Scientist: The target is the addiction module toxin RelE from Lactobacillaceae: MYAVKYEPQFKKDYKKFKKDHPELIKDFKNTVNQLVNKGKVGDGYDLHPLDKRGGNCSGHFDYHLSDGKVDVVVIYKPHKTNPIIRLVRIGNHGDLFEGKETY

The starting nanobody, numbered sequentially along its chain, is: QVQLVEYGGGSVQAGGYLRLSCVASGSVSSIYLMGWYRQAPGKERELVASIKSDGRTFYADSVKGRFTISRDNAKNTVYLQMNSLKPEDTAVYYCAALSIVSLSNAYWGQGTQVTVSS

Here is the predicted structure of the unmutated complex.
Amino acid sequence: MYAVKYEPQFKKDYKKFKKDHPELIKDFKNTVNQLVNKGKVGDGYDLHPLDKRGGNCSGHFDYHLSDGKVDVVVIYKPHKTNPIIRLVRIGNHGDLFEGKETY
Amino acid sequence: QVQLVEYGGGSVQAGGYLRLSCVASGSVSSIYLMGWYRQAPGKERELVASIKSDGRTFYADSVKGRFTISRDNAKNTVYLQMNSLKPEDTAVYYCAALSIVSLSNAYWGQGTQVTVSS
């Protein structure tokens, strides 16, 4: 059993995601259930680590909703030692660049 | 810290081609996603194409089949090959990068002008 935590930027992303893709909310909630129960999402979500250099050095993963038919990506980070998963981002590839501006 | 510099902008006739480069420097090993945006005068900035560190790509519908994004990891460079250019492609093109270290904050280049005349 994993605890799922939401980063502040994820909460902002999620508001836009719900507005843009209400049809995918159930699919997303199913992936959260898989994260809680198994610590990862199943094969149909195109799960990949974000940094292939030296394996998964950063500890982040991305996966895709809708069997890739709709451009929606979820980024998460498992805790190194505790059964905790942080959801970091959700949105299409354009949304990922539209977070907080660089100072 | 990541710095991005765009190259390859210029003027070309409709139906022509250009290749843009974006050279990344600084903490480049942490880059997860790089992309190209464009902004025409009086319009909002729009995503053109993006490429993940693992090579997966995404394109806006307006450029599919005409533009190709690619990367050269040895040079820390991302390219945008723009073929069959139209006057509607006229814009300032910006490179952007998203780092694993700060997935909420993108880095942006200064932009390069592309002008397509009919």
């Amino acid at each position: 059993m994993y605890a799922v935590k939401y980063e502040p930027q994820f909460k902002k992303d999620y508001k836009k995601f719900k507005k843009d893709h209400p049809e995918l909310i159930k699919d997303f909630k199913n992936t959260v259930n898989q994260l809680v129960n198994k610590g990862k999402v199943g094969d149909g979500y195109d799960l990949h680590p974000l940094d292939k250099r030296g394996g998964n050095c950063s500890g982040h993963f991305d996966y895709h909703l809708s069997d890739g038919k709709v451009d929606v990506v979820v980024i998460y980070k498992p805790h190194k030692t505790n059964p905790i998963i942080r959801l970091v981002r959700i949105g299409n590839h354009g949304d990922l660049f539209e977070g907080k501006e660089t100072y | 810290q990541v710095q991005l510099v765009e190259y390859g902008g210029g003027s070309v006739q409709a139906g022509g081609y250009l290749r843009l480069s974006c050279v990344a420097s600084g903490s480049v090993s942490s880059i997860y996603l790089m992309g190209w945006y464009r902004q025409a005068p009086g319009k909002e900035r729009e995503l053109v194409a993006s490429i993940k560190s693992d090579g997966r790509t995404f394109y806006a519908d307006s450029v599919k089949g005409r533009f190709t994004i690619s990367r050269d990891n040895a040079k820390n460079t991302v390219y945008l090959q723009m073929n069959s250019l139209k006057p509607e492609d006229t814009a300032v093109y910006y490179c952007a990068a998203l780092s694993i270290v700060s997935l909420s904050n993108a880095y942006w280049g200064q932009g390069t002008q592309v002008t397509v005349s009919s």

Colleague: All structures and binding effects here are computed rather than measured.

Scientist: The first trial pairs G35P with I100K. Binder G35 grazes target F97, while I100 rests against target L50, D51, S58 and H60. What happens?

Colleague: Predicted binding is weaker, with no reliable pose. Proline may distort the strand, or lysine may bring charge into a partly nonpolar contact.

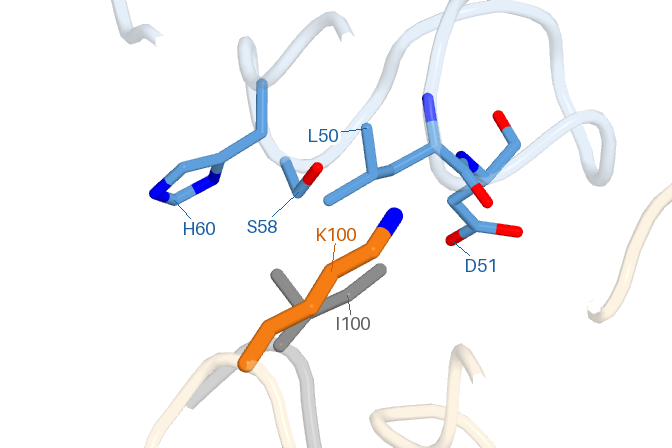
I100K (old side chain gray, new orange) with target L50, D51, S58 and H60 (blue). These views use one predicted model apiece and draw its polar contacts as dashes; the discussion ignores those that don't recur across predictions.

Scientist: What about N105M and A106L? The original residues touch target K100 and F97, respectively.

Colleague: They weaken predicted binding and leave the pose uncertain. Leucine may need more room than alanine has beside F97, though methionine could contribute.

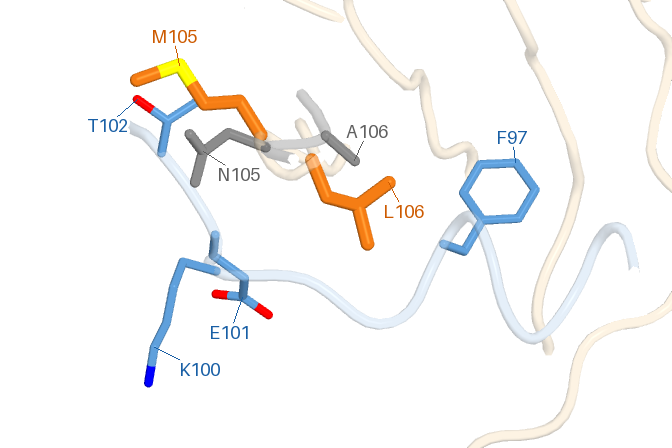
A106L and N105M with target F97, K100 and E101.

Scientist: And S53G with A106F? Binder S53 hydrogen-bonds to the backbone of target L50, and A106 meets target F97.

Colleague: Binding is predicted to be weaker, without a dependable pose. Glycine has no hydroxyl for hydrogen bonding, and phenylalanine could crowd F97.

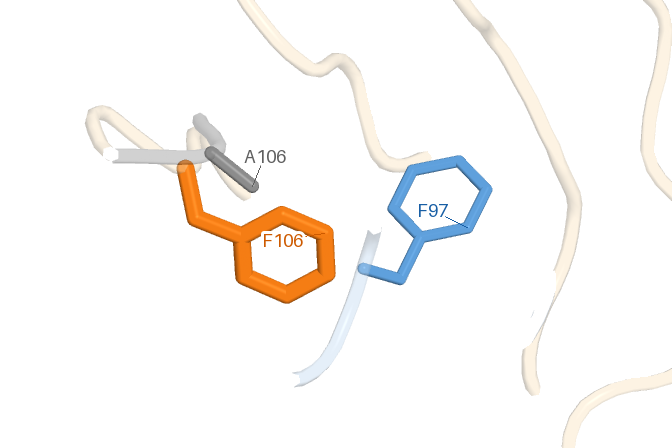
A106F with target F97.

Scientist: Next come G35Y and L103M. G35 skims target F97; L103 contacts target L50, H60, I75 and V88, with a backbone hydrogen bond to R89.

Colleague: The prediction is weaker binding and no settled pose. Tyrosine may not fit where glycine sits, or flexible methionine may fill leucine's site less well.

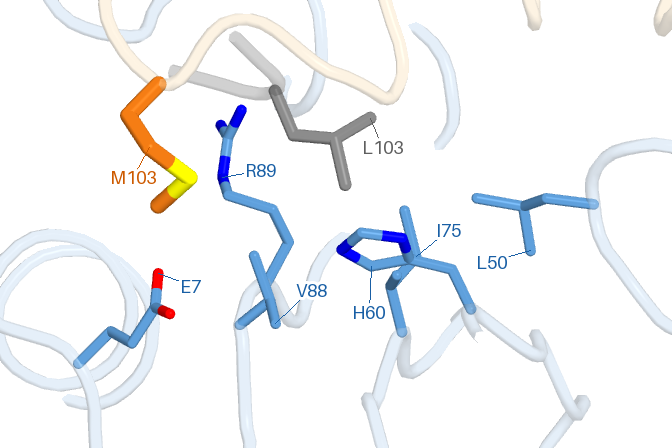
L103M with target L50, H60, I75, V88 and R89.

Scientist: How do F58Q and S104T fare? F58 lies against target D71 and H93. S104 touches target Q9 and shares a backbone hydrogen bond with target K100.

Colleague: Predicted binding is stronger, so this becomes the parent sequence. Both keep their packing partners, and binder S50 gains a hydrogen bond to H93, although the K100 bond and binder R56's salt bridge to target D62 disappear. Glutamine may suit these polar neighbors better than phenylalanine, but neither mutation is isolated.

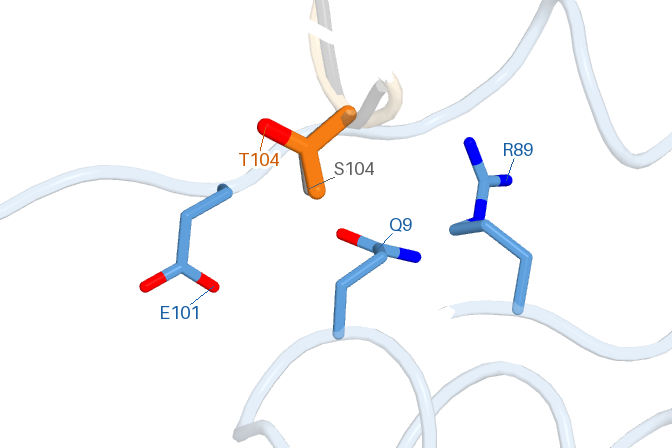
S104T with target Q9, R89 and E101.

Scientist: Then T104D and N105F? T104 sits against target Q9, and N105 only brushes target K100 and E101.

Colleague: Predicted binding is essentially unchanged, and the parent sequence stays. D104 makes a salt bridge and backbone hydrogen bond with K100, and F105 leans on E101. However, binder R45 loses its salt bridge to target E98, perhaps offsetting those gains.

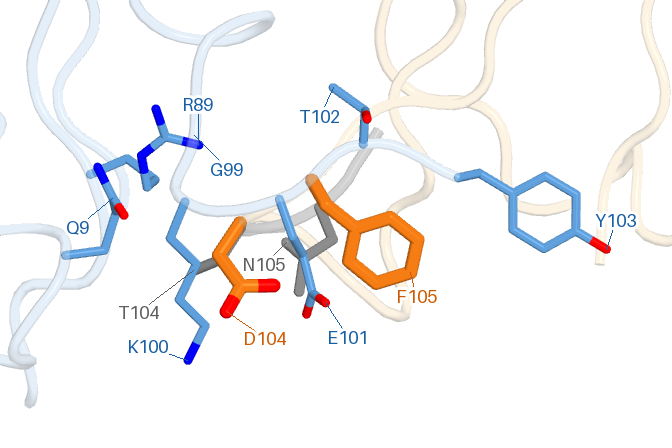
T104D and N105F with target Q9, K100 and E101.

Scientist: Consider Y32V, K52H and N105S. Y32 contacts target L50, I75 and D62, hydrogen-bonding to the last. Binder K52 forms a salt bridge with D62, hydrogen-bonds to target H64 and touches H93. N105 grazes target K100 and E101.

Colleague: Together they strengthen predicted binding and carry forward. V32 packs against target L50 and D51, H52 hydrogen-bonds to H93, and S105 meets E101. Binder R56 regains D62 while losing its salt bridge to target D46. The smaller residues may leave arginine better access to D62.

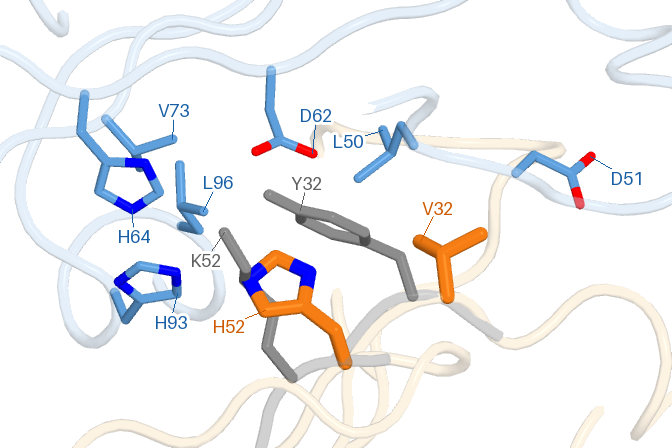
Y32V and K52H with target L50, D51, D62, H64 and H93.

Scientist: What of S29K and S102Y? The serines lightly touch target R53 and E101, respectively.

Colleague: Stronger binding is predicted, and both join the parent sequence. K29 makes a backbone hydrogen bond with R53, while binder Y102 finds no lasting partner. That bond may help, but the contacts don't explain why lysine would be preferred.

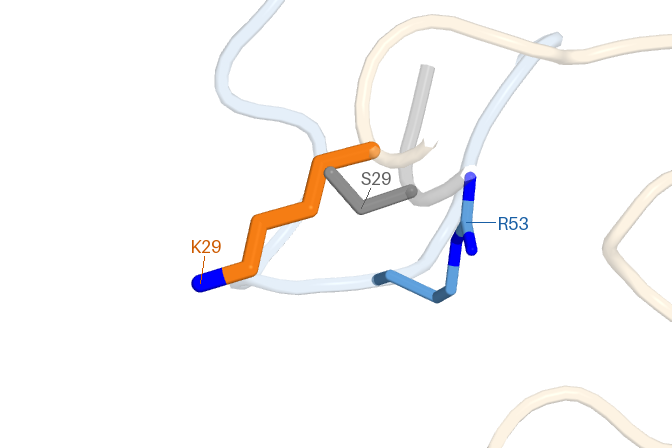
S29K with target R53.

Scientist: Suppose we take K29R and D54S. K29 has that bond to target R53, and D54 rests against target K52.

Colleague: Predicted binding stays about level, so neither is kept. The pose shifts, with R29 just grazing R53 and S54 brushing target D46 and H64. Binder Y37 trades its hydrogen bond to target G94 for one to E98, so gains and losses may balance.

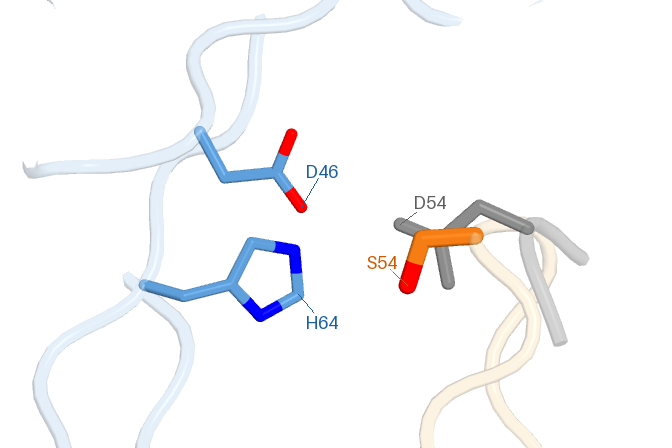
D54S with target D46 and H64.

Scientist: Now G35Y, L103M and A106L together? G35 and A106 border target F97. L103 contacts target L50, H60 and V88 and keeps its backbone bond to R89.

Colleague: Predicted binding is much weaker, with no trustworthy pose. Two positions beside F97 grow at once, so crowding is plausible, though L103M may also cost something.

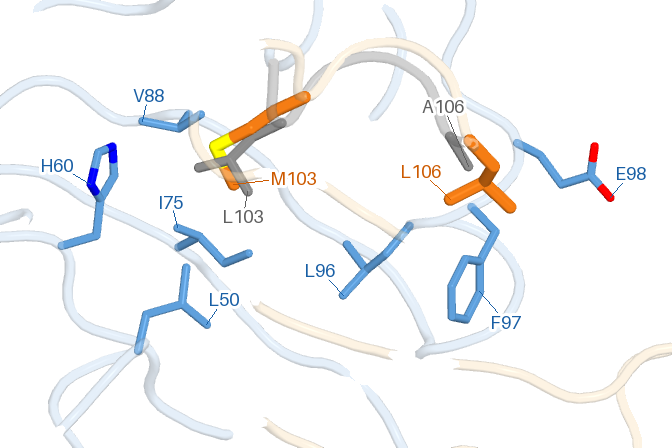
L103M and A106L with target L50, H60, V88 and F97.

Scientist: What do S50T and L98N do? Binder S50 lies against target F97, and L98 skims target L96 and F97.

Colleague: They greatly weaken predicted binding, and no clear pose emerges. Threonine's extra methyl may crowd F97, or polar asparagine may suit this hydrophobic patch poorly.

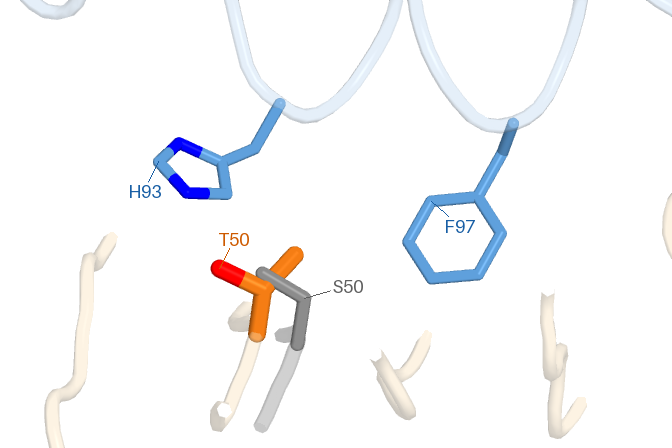
S50T with target H93 and F97.

Scientist: And S53N with D54L? S53 now only brushes target L50 and D51, while D54 touches target K52.

Colleague: Binding is predicted to be far weaker. N53 hydrogen-bonds to D51 and contacts target R53, and L54 still touches the lysine. But binder H52 leaves target H93 for L50. Losing that contact, or the negative charge near the lysine, may outweigh the new bonds.

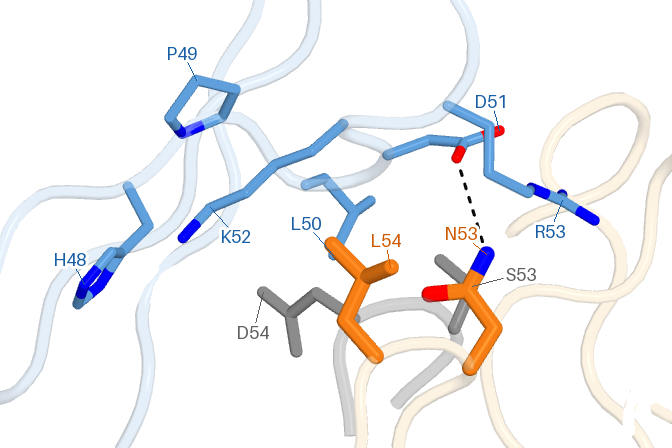
S53N and D54L with target L50, D51, K52 and R53.

Scientist: How about L98I and L103Y? L98 grazes target L96 and F97; L103 sits among target L50, H60 and V88, bonded through backbone to R89.

Colleague: Much weaker binding is predicted, and the pose is unresolved. Tyrosine may overfill its site, or isoleucine's different branching may disturb CDR3.

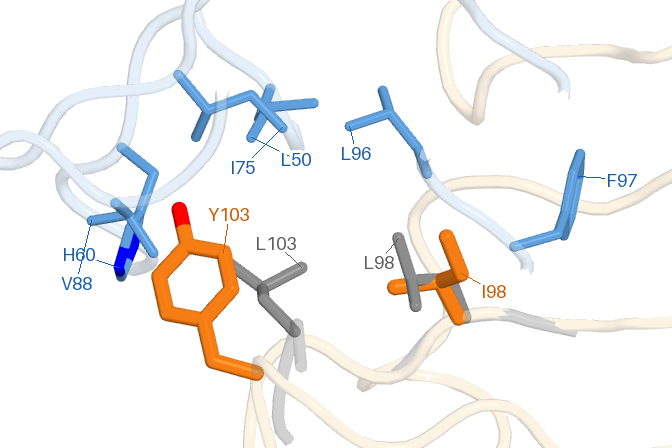
L103Y and L98I with target L50, H60, V88, L96 and F97.

Scientist: Next are M34T and Y102M. M34 hardly reaches target F97, and binder Y102 has no stable target contact.

Colleague: This pair gives stronger predicted binding and enters the parent sequence. T34 remains marginal, while M102 packs against target T102 and Y103. Methionine's flexibility may let it reach that tail, although an effect of T34 cannot be excluded.

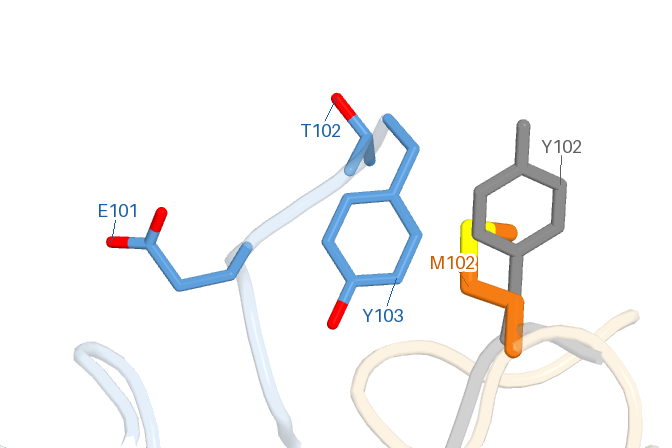
Y102M with target E101, T102 and Y103.

Scientist: What about K29A and R56Q? K29 now skims target D51. R56 lies against target H48 and forms the salt bridge with D62.

Colleague: Predicted binding becomes far weaker. A29 only brushes target R53 and G54, and Q56 grazes target H64, D71 and H93. Binder H52 and Q58 both lose hydrogen bonds to H93. Neutral glutamine cannot replace the salt bridge, which may help hold CDR2 in place, but both mutations remove positive charge.

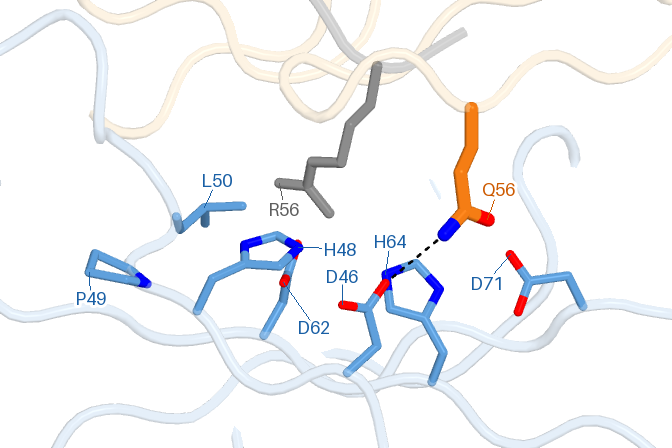
R56Q with target H48, D62, H64 and D71.

Scientist: Take V32T, L98F and A106I. V32 contacts target L50 and D51, L98 brushes target R89, L96 and F97, and A106 meets F97.

Colleague: The result is much weaker predicted binding, without a credible pose. Added bulk near F97 is again suspect, as is a hydroxyl facing nonpolar L50.

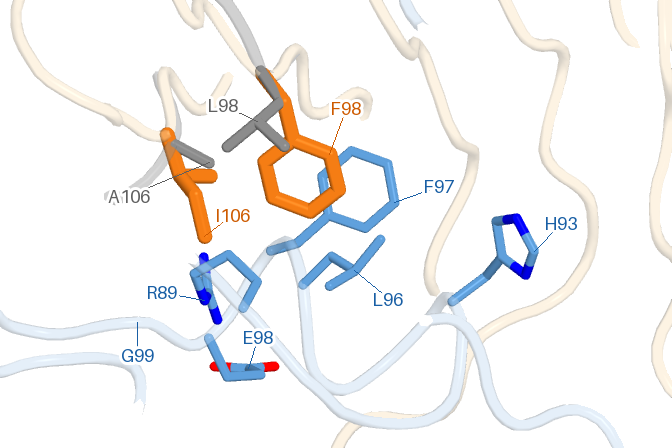
L98F and A106I with target R89, L96 and F97.

Scientist: And S50K, L98Y and I100L? Binder S50 touches target F97, L98 skims target R89, L96 and F97, and I100 contacts target L50 and H60.

Colleague: Predicted binding is far weaker, and the pose is uncertain. Lysine could bury a charge beside F97, tyrosine could crowd it, and leucine reshapes the L50 contact. Their effects cannot be separated.

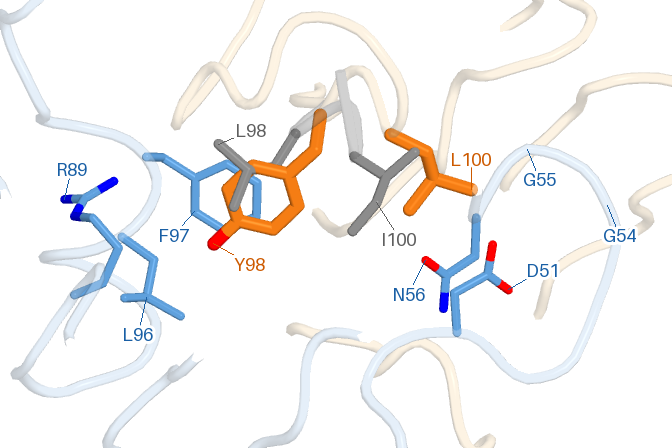
I100L and L98Y with target D51, R89, L96 and F97.

Scientist: Which design comes out best overall?

Colleague: The parent sequence carrying S29K, Y32V, M34T, K52H, F58Q, S102M, S104T and N105S. It has a confidently modelled interface and far stronger predicted binding than the start: QVQLVEYGGGSVQAGGYLRLSCVASGSVKSIVLTGWYRQAPGKERELVASIHSDGRTQYADSVKGRFTISRDNAKNTVYLQMNSLKPEDTAVYYCAALSIVMLTSAYWGQGTQVTVSS

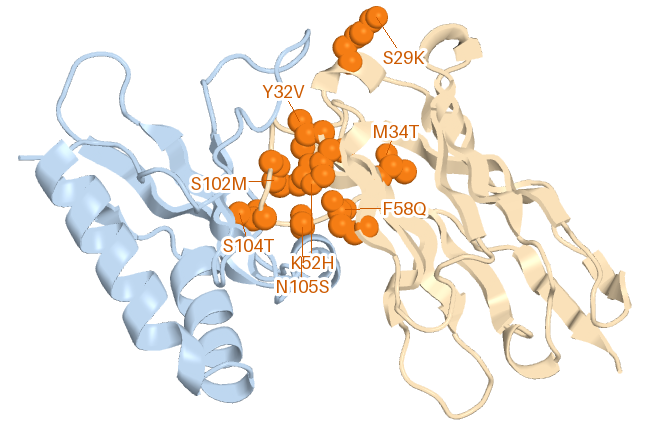
The final complex, target pale blue and binder pale orange, with side chains that differ from the start as orange spheres.

Scientist: So what does this target want from a binder?

Colleague: The predictions favor enclosing target F97 with binder L33, Y37, L47 and W108, alongside small S50, A96 and A106. They favor branched, nonpolar V32, I100 and L103 against target L50, with the latter two also reaching H60.

Polar groups suit the surroundings. Binder H52 and Q58 hydrogen-bond to target H93, while R56 and R45 pair with target D62 and E98. Binder M102 and T104 engage the target's tail.

The predictions argue against enlarging binder G35, S50 or A106, replacing L98, I100 or L103, removing R56's charge, or pulling H52 away from target H93. Since the mutations come in groups, each individual preference remains an inference.